The starting design is a nanobody (VHH) modelled against a Bifidobacterium transcriptional regulator, or possibly one domain of it.

Target: MSNMKRWLHEEGISYSKLASTLHQTASNISNKVNGITQWQQQDLLQLNKIYGLSADFVIGLPNSKENLEVFTR

Starting design: QVQLVESGGGSAQPGGSLRLSCAVSGSISSINSMGWFRQAPGKQRELVARIYAIIDEANYADSVKGRFTISRDNGWNTVYLQSNSLKPEDSAVYYCNVQTYGDDPFGRLTYWGQGTQVTVSS

A model of the two together, with the target as the first chain:
Amino acid sequence: MSNMKRWLHEEGISYSKLASTLHQTASNISNKVNGITQWQQQDLLQLNKIYGLSADFVIGLPNSKENLEVFTR
Amino acid sequence: QVQLVESGGGSAQPGGSLRLSCAVSGSISSINSMGWFRQAPGKQRELVARIYAIIDEANYADSVKGRFTISRDNGWNTVYLQSNSLKPEDSAVYYCNVQTYGDDPFGRLTYWGQGTQVTVSS
């Protein structure tokens, strides 16, 4: 399961909802999430701007940088 | 220094409601999202609801859709969770979560509250 497929499931975001946000079709998003087609540079920029996702996470690089967690008291 | 303080937890009957609040204080530069997670004993912490600031849109875990509503104040200083039609399976410690874009240009920071208990009698 790709990082994006897992993330969408955990966030409760459908392919249609993500497609609307990125101004694409649900079919295009499904193909990218399932690795049939590639994420484009504009996709990576928008996913970072809107959701804070790193490009490494979206394209599935191992050991991608994640959030630094700071526990508050 | 950033602090997240949850309130509004407690006991409820099945079918009842609780309203959780999380006040954010301290220096926060750029908010990406505010949200709520929960953890029941013996289970993994799970997302309940989150609002992403740029699009001002809420997302919900399937288990709470139609029953819970996340909202925020105009200044992004407080996030709320209106929890309606409560069920015993909603019993958990609820944690406020804030994500920022951080000071590192390639990173983001995640802040967690200390948690507030919600108990729905069976």

Numbering runs sequentially along each chain, without an antibody scheme. The binder's CDR2 lies against the target's E11, I13, K17, T21, I50 and Y51. CDR1 and CDR3 hydrogen-bond to target backbone from K49 to G52, while CDR3 and the following framework reach the target's tail.

Every structure and outcome here is a prediction, with no affinity measurements behind it. Each candidate makes two changes to the template, the best binder so far.

## Candidate 1

How does predicted affinity respond to Y52N+Y111W?

Prediction: It falls sharply. In the template, binder Y52 hydrogen-bonds to target E11 and packs against Y51, while binder Y111 rests on target T72. The candidate has no reliable pose, so neither the lost ring nor the enlarged one can be singled out.

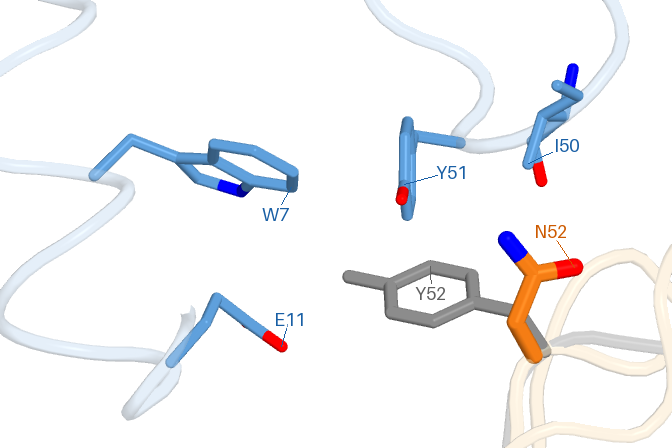
Y52N on the template's pose near target E11 and Y51, with old side chains gray, new ones orange and target residues blue. Only one of the repeated predictions is pictured each time, with dashes for its possible hydrogen bonds; the text goes by what most predictions agree on, which may be fewer bonds.

## Candidate 2

Where does A58T+G107L land relative to the template?

Prediction: Below it. Binder T58 keeps the backbone bond to target K17, and L107 finds target L68. But the pose moves, and despite some new packing, binder N32 and Y101 lose their bonds to target backbone, perhaps the greater cost.

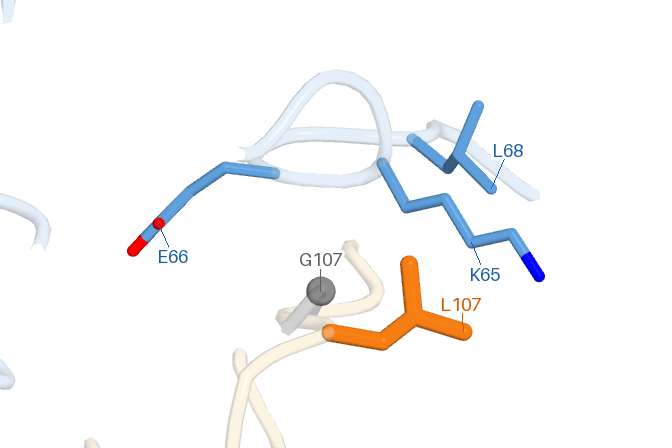
G107L near target K65, E66 and L68, with the template laid onto the new pose.

## Candidate 3

After Y52R+L109F, how well does the nanobody bind?

Prediction: Probably far less well. A flexible, charged chain replaces the ring against target Y51, and a ring replaces a leucine that only grazes target V70. No trustworthy pose emerges to explain the drop.

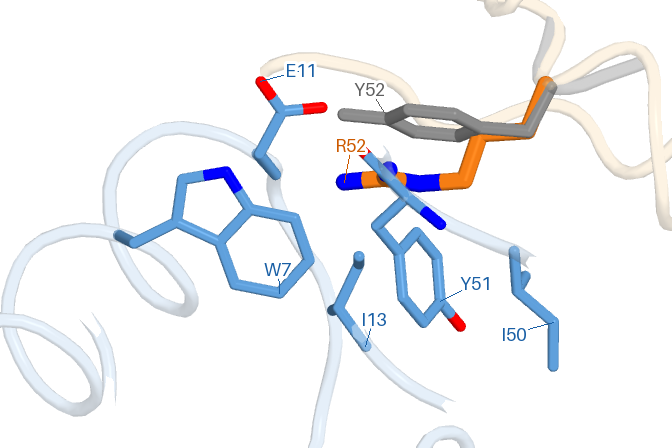
Y52R on the template's pose near target W7, E11 and Y51.

## Candidate 4

Should E57D+G107S be avoided?

Prediction: No, computed binding improves, and this becomes the template. Binder E57 only brushes target K17 and T21, whereas the shorter D57 forms a salt bridge with K17. Position 107 makes no lasting contact either way, so the bridge is the likelier explanation, though unproven.

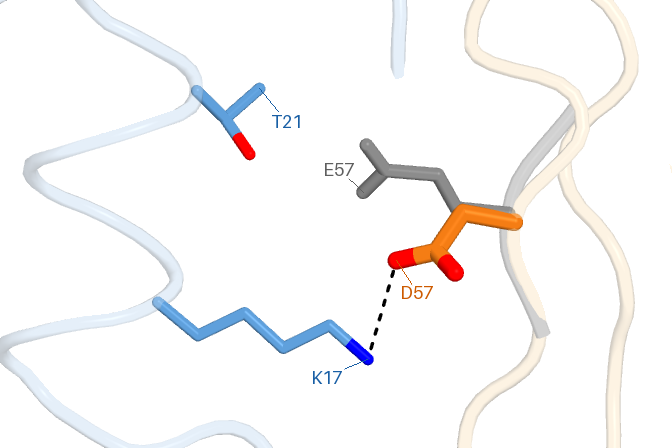
E57D beside target K17 and T21.

## Candidate 5

What does Y52W+R108W do to predicted affinity?

Prediction: It rises, and both changes carry forward. Binder W52 gives up tyrosine's bond to target E11, but its broader ring packs against both W7 and Y51. Binder N59 switches its hydrogen bonding from target K17 to E11. W108 still lies on target G52, bonding to that backbone instead of N48's.

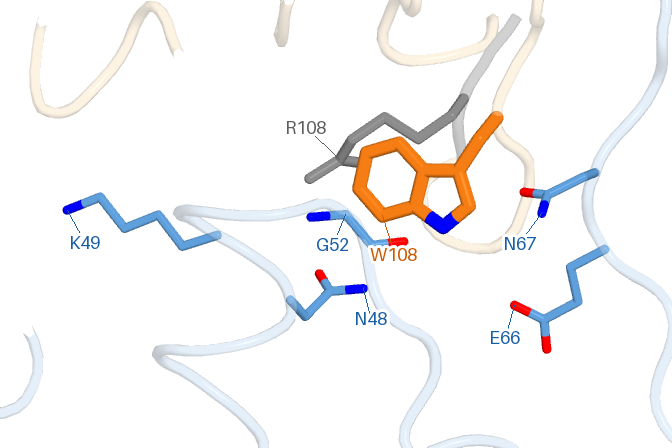
R108W near target N48, G52 and N67.

## Candidate 6

Where does D57I+N59E stand against the template?

Prediction: Far below it, with no dependable pose. Isoleucine cannot keep the salt bridge to target K17. Glutamate, meanwhile, puts negative charge where binder N59 bonds to the target's acidic E11. Either could be responsible.

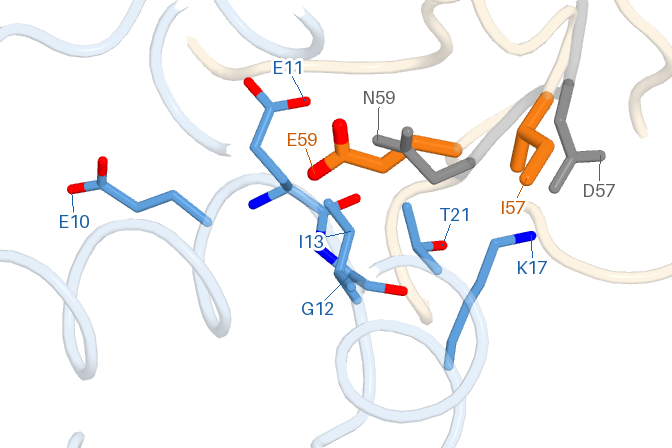
D57I+N59E on the template's pose near target E11, I13 and K17.

## Candidate 7

How well does the nanobody bind with W108R+Y111F?

Prediction: Probably better, making this the new template. The restored R108 trades tryptophan's bond to target G52 backbone for one to N48 backbone, and still packs on G52. Position 111 has no steady contact before or after. Since W52 stays, W108 looks dispensable, though F111's share of the gain is unknown.

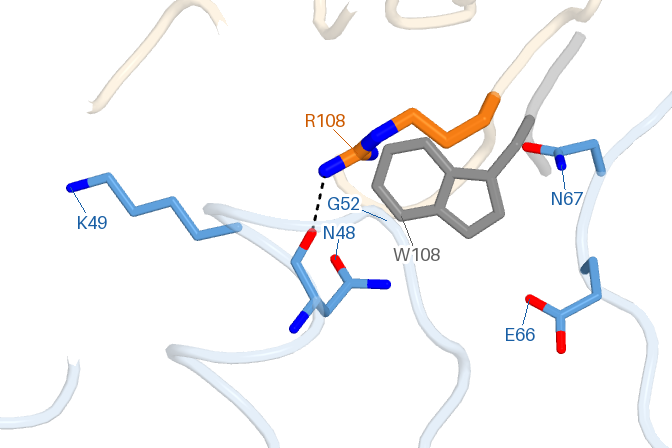
W108R near target N48, G52 and N67.

## Candidate 8

Is F106T+R108K a pair to avoid?

Prediction: Yes, modelled binding drops. Binder T106 loses phenylalanine's light touch on target L45 and N48. In a shifted pose, K108 bonds to target Y51 backbone, giving up arginine's contacts with N48 and G52. Positive charge alone may not replace arginine's flat, hydrogen-bonding tip.

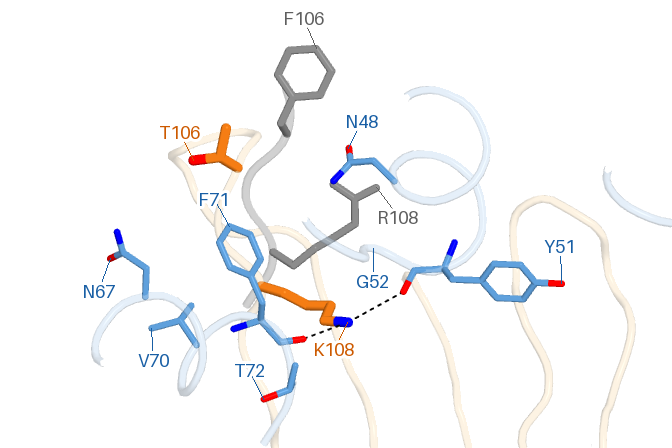
F106T+R108K near target N48, Y51 and G52.

## Candidate 9

How does predicted affinity change with N32Y+D57E?

Prediction: It falls steeply. Binder Y32 packs on target Y51 and G52 but loses asparagine's bond to I50 backbone, and the pose moves. E57 keeps the salt bridge to target K17, so suspicion leans toward the bulky ring at 32.

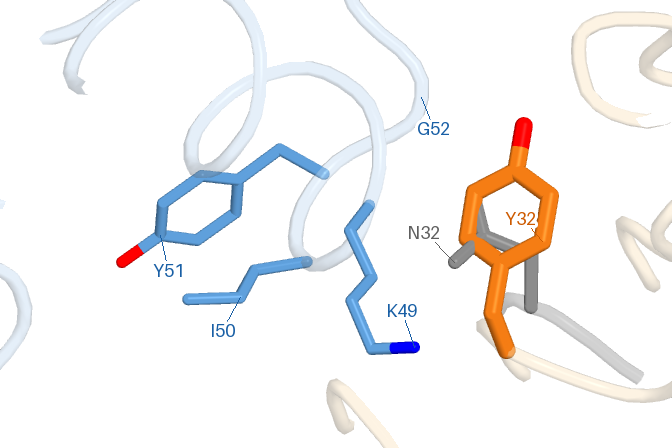
N32Y beside target I50, Y51 and G52.

## Candidate 10

Where does I55T+A58Q fall relative to the template?

Prediction: Well below it. Binder I55 packs against target T21, I50 and Y51; the smaller, polar threonine merely skims the first two. Q58 loses the backbone bond to target K17. Binder N59 and K65 also lose their bonds to target E11 and G12, so the disruption appears to spread.

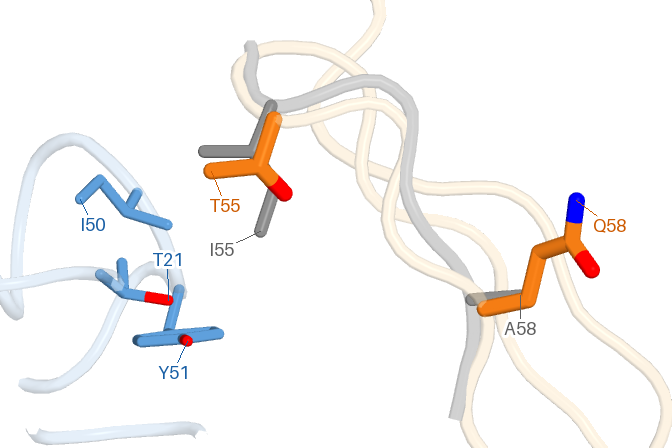
I55T+A58Q, with target T21, I50 and Y51.

## Candidate 11

After R50Y+I55Y, how strong is binding?

Prediction: Probably much weaker, and no credible pose is found. Tyrosine cannot reproduce binder R50's salt bridge to target E11, and a second tyrosine may crowd the patch that I55 occupies.

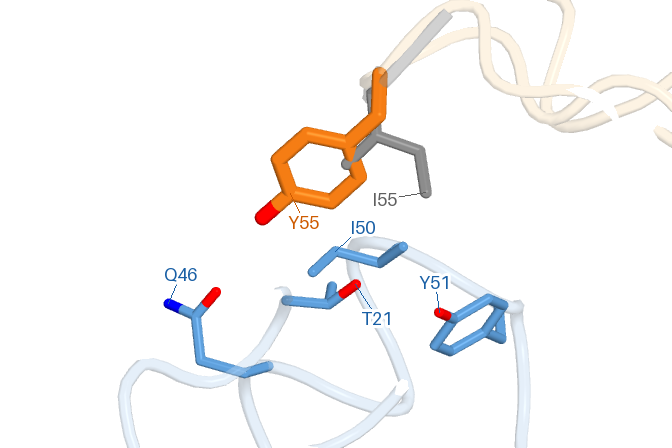
I55Y on the template's pose near target T21, I50 and Y51.

## Candidate 12

Should N32H+R108K be avoided?

Prediction: Yes, expected binding drops heavily. Binder H32 exchanges the bond to target I50 backbone for one to G52 and packs on Y51, while K108 hardly reaches N48 and G52. The pose shifts, and binder Y101 loses target K49. Again a ring at 32 accompanies a displaced binder.

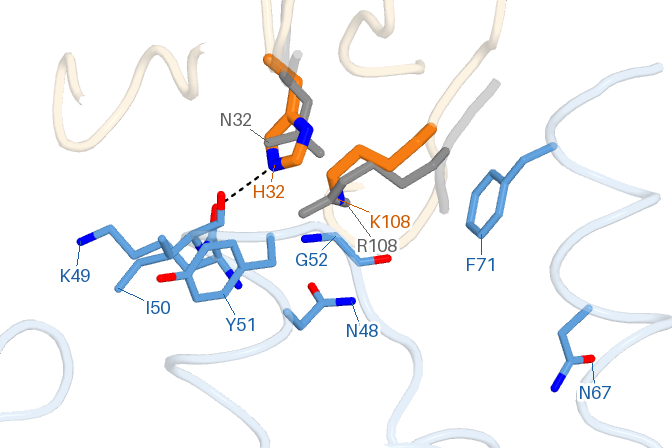
N32H+R108K near target N48, I50, Y51 and G52.

## Candidate 13

What happens to predicted affinity with N59T+F106V?

Prediction: It falls a long way. Binder T59 still packs on target I13 but loses asparagine's bonds to both the side chain and backbone of E11. V106 loses touch with the target. New contacts with target N48, T72 and R73 apparently fail to compensate.

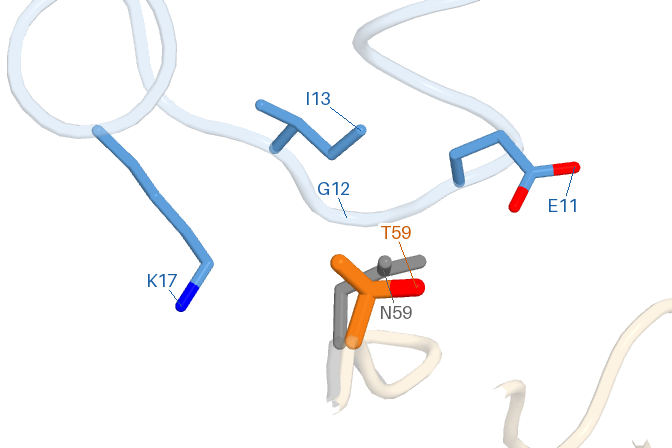
N59T beside target E11 and I13.

## Candidate 14

Where does W52N+Q99S land against the template?

Prediction: Far below it. Binder N52 bonds to target I50 backbone but abandons the packing on W7 and Y51, and S99 loses glutamine's faint contacts. As the pose shifts, binder I54 and I55 lose target K49 and T21 respectively. One hydrogen bond seems a poor substitute for the ring.

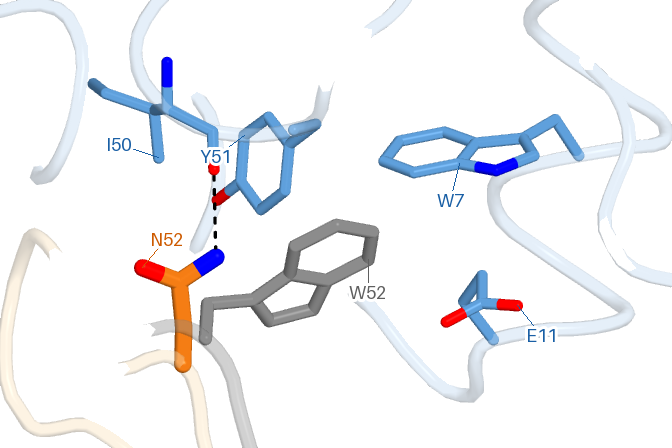
W52N near target W7, I50 and Y51.

## Candidate 15

How well does the D57N+F106I candidate bind?

Prediction: Probably less well than the template. Binder N57 still reaches target K17, but a neutral hydrogen bond replaces the salt bridge, plausibly weakening the attraction. I106 grazes target N48 and no longer L45.

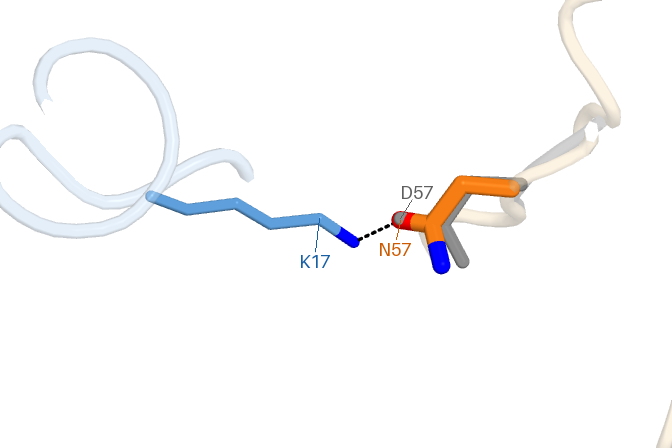
D57N beside target K17.

## Candidate 16

Is R50F+F106W worth avoiding?

Prediction: Yes, computed binding drops sharply, with no convincing pose. Phenylalanine at binder 50 offers target E11 no charge, while tryptophan adds bulk near target L45 and N48. Both candidates lacking R50 lose their pose, which suggests that its salt bridge matters.

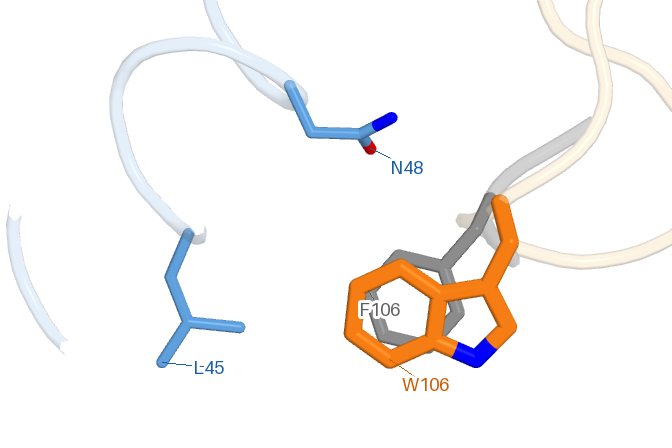
F106W on the template's pose near target L45 and N48.

## Candidate 17

How does N59Y+Q99S affect predicted affinity?

Prediction: It falls steeply, and the pose is too uncertain to interpret. Tyrosine may be too large for binder N59's place against target E11 and I13. Serine also shortens Q99, which lightly touches target Y51, G52 and N67.

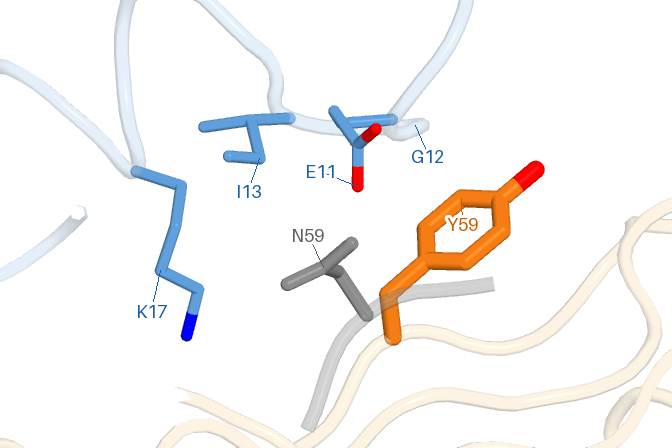
N59Y on the template's pose near target E11, G12 and I13.

## What the target wants

The best design is candidate 7, which differs from the start by Y52W+E57D+G107S+Y111F. It has a confidently modelled interface and is predicted to bind far better.

Final design: QVQLVESGGGSAQPGGSLRLSCAVSGSISSINSMGWFRQAPGKQRELVARIWAIIDDANYADSVKGRFTISRDNGWNTVYLQSNSLKPEDSAVYYCNVQTYGDDPFSRLTFWGQGTQVTVSS

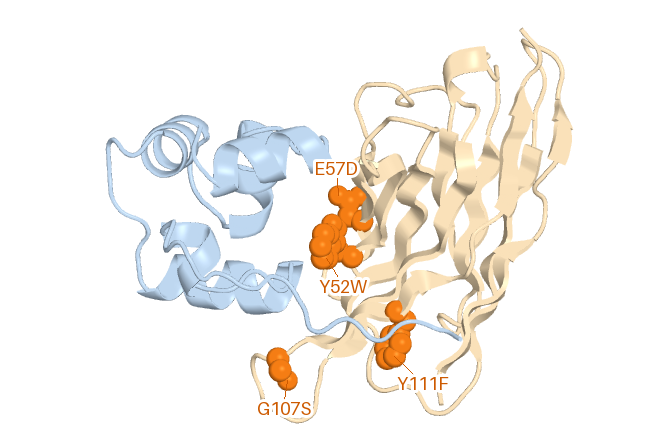
The final complex, with the target pale blue, the binder pale orange and the changed side chains as orange spheres.

Because changes come in pairs, each position's role is an inference. The predictions favor a CDR2 that matches the target's charges: arginine at binder 50 for target E11, and an acid at 57 for K17, with aspartate in the best design. Asparagine at 59 bonds to E11 twice, and alanine at 58 leaves its backbone bonded to K17.

For the target's hydrophobic surface, they favor a large aromatic at binder 52 against W7 and Y51, and isoleucine at 55 against T21, I50 and Y51. Along the target's N48 to I50, they favor hydrogen bonds to backbone from binder N32, Y101 and R108. Binder S107 and F111 have no steady contact, so their value is unclear.

The predictions argue against rings at binder 32 or 50, asparagine or arginine at 52, an uncharged 57, lysine at 108, and the replacements tried at 55, 58, 59 and 106. A new contact seems to offer little when gaining it moves the binder off its backbone hydrogen bonds.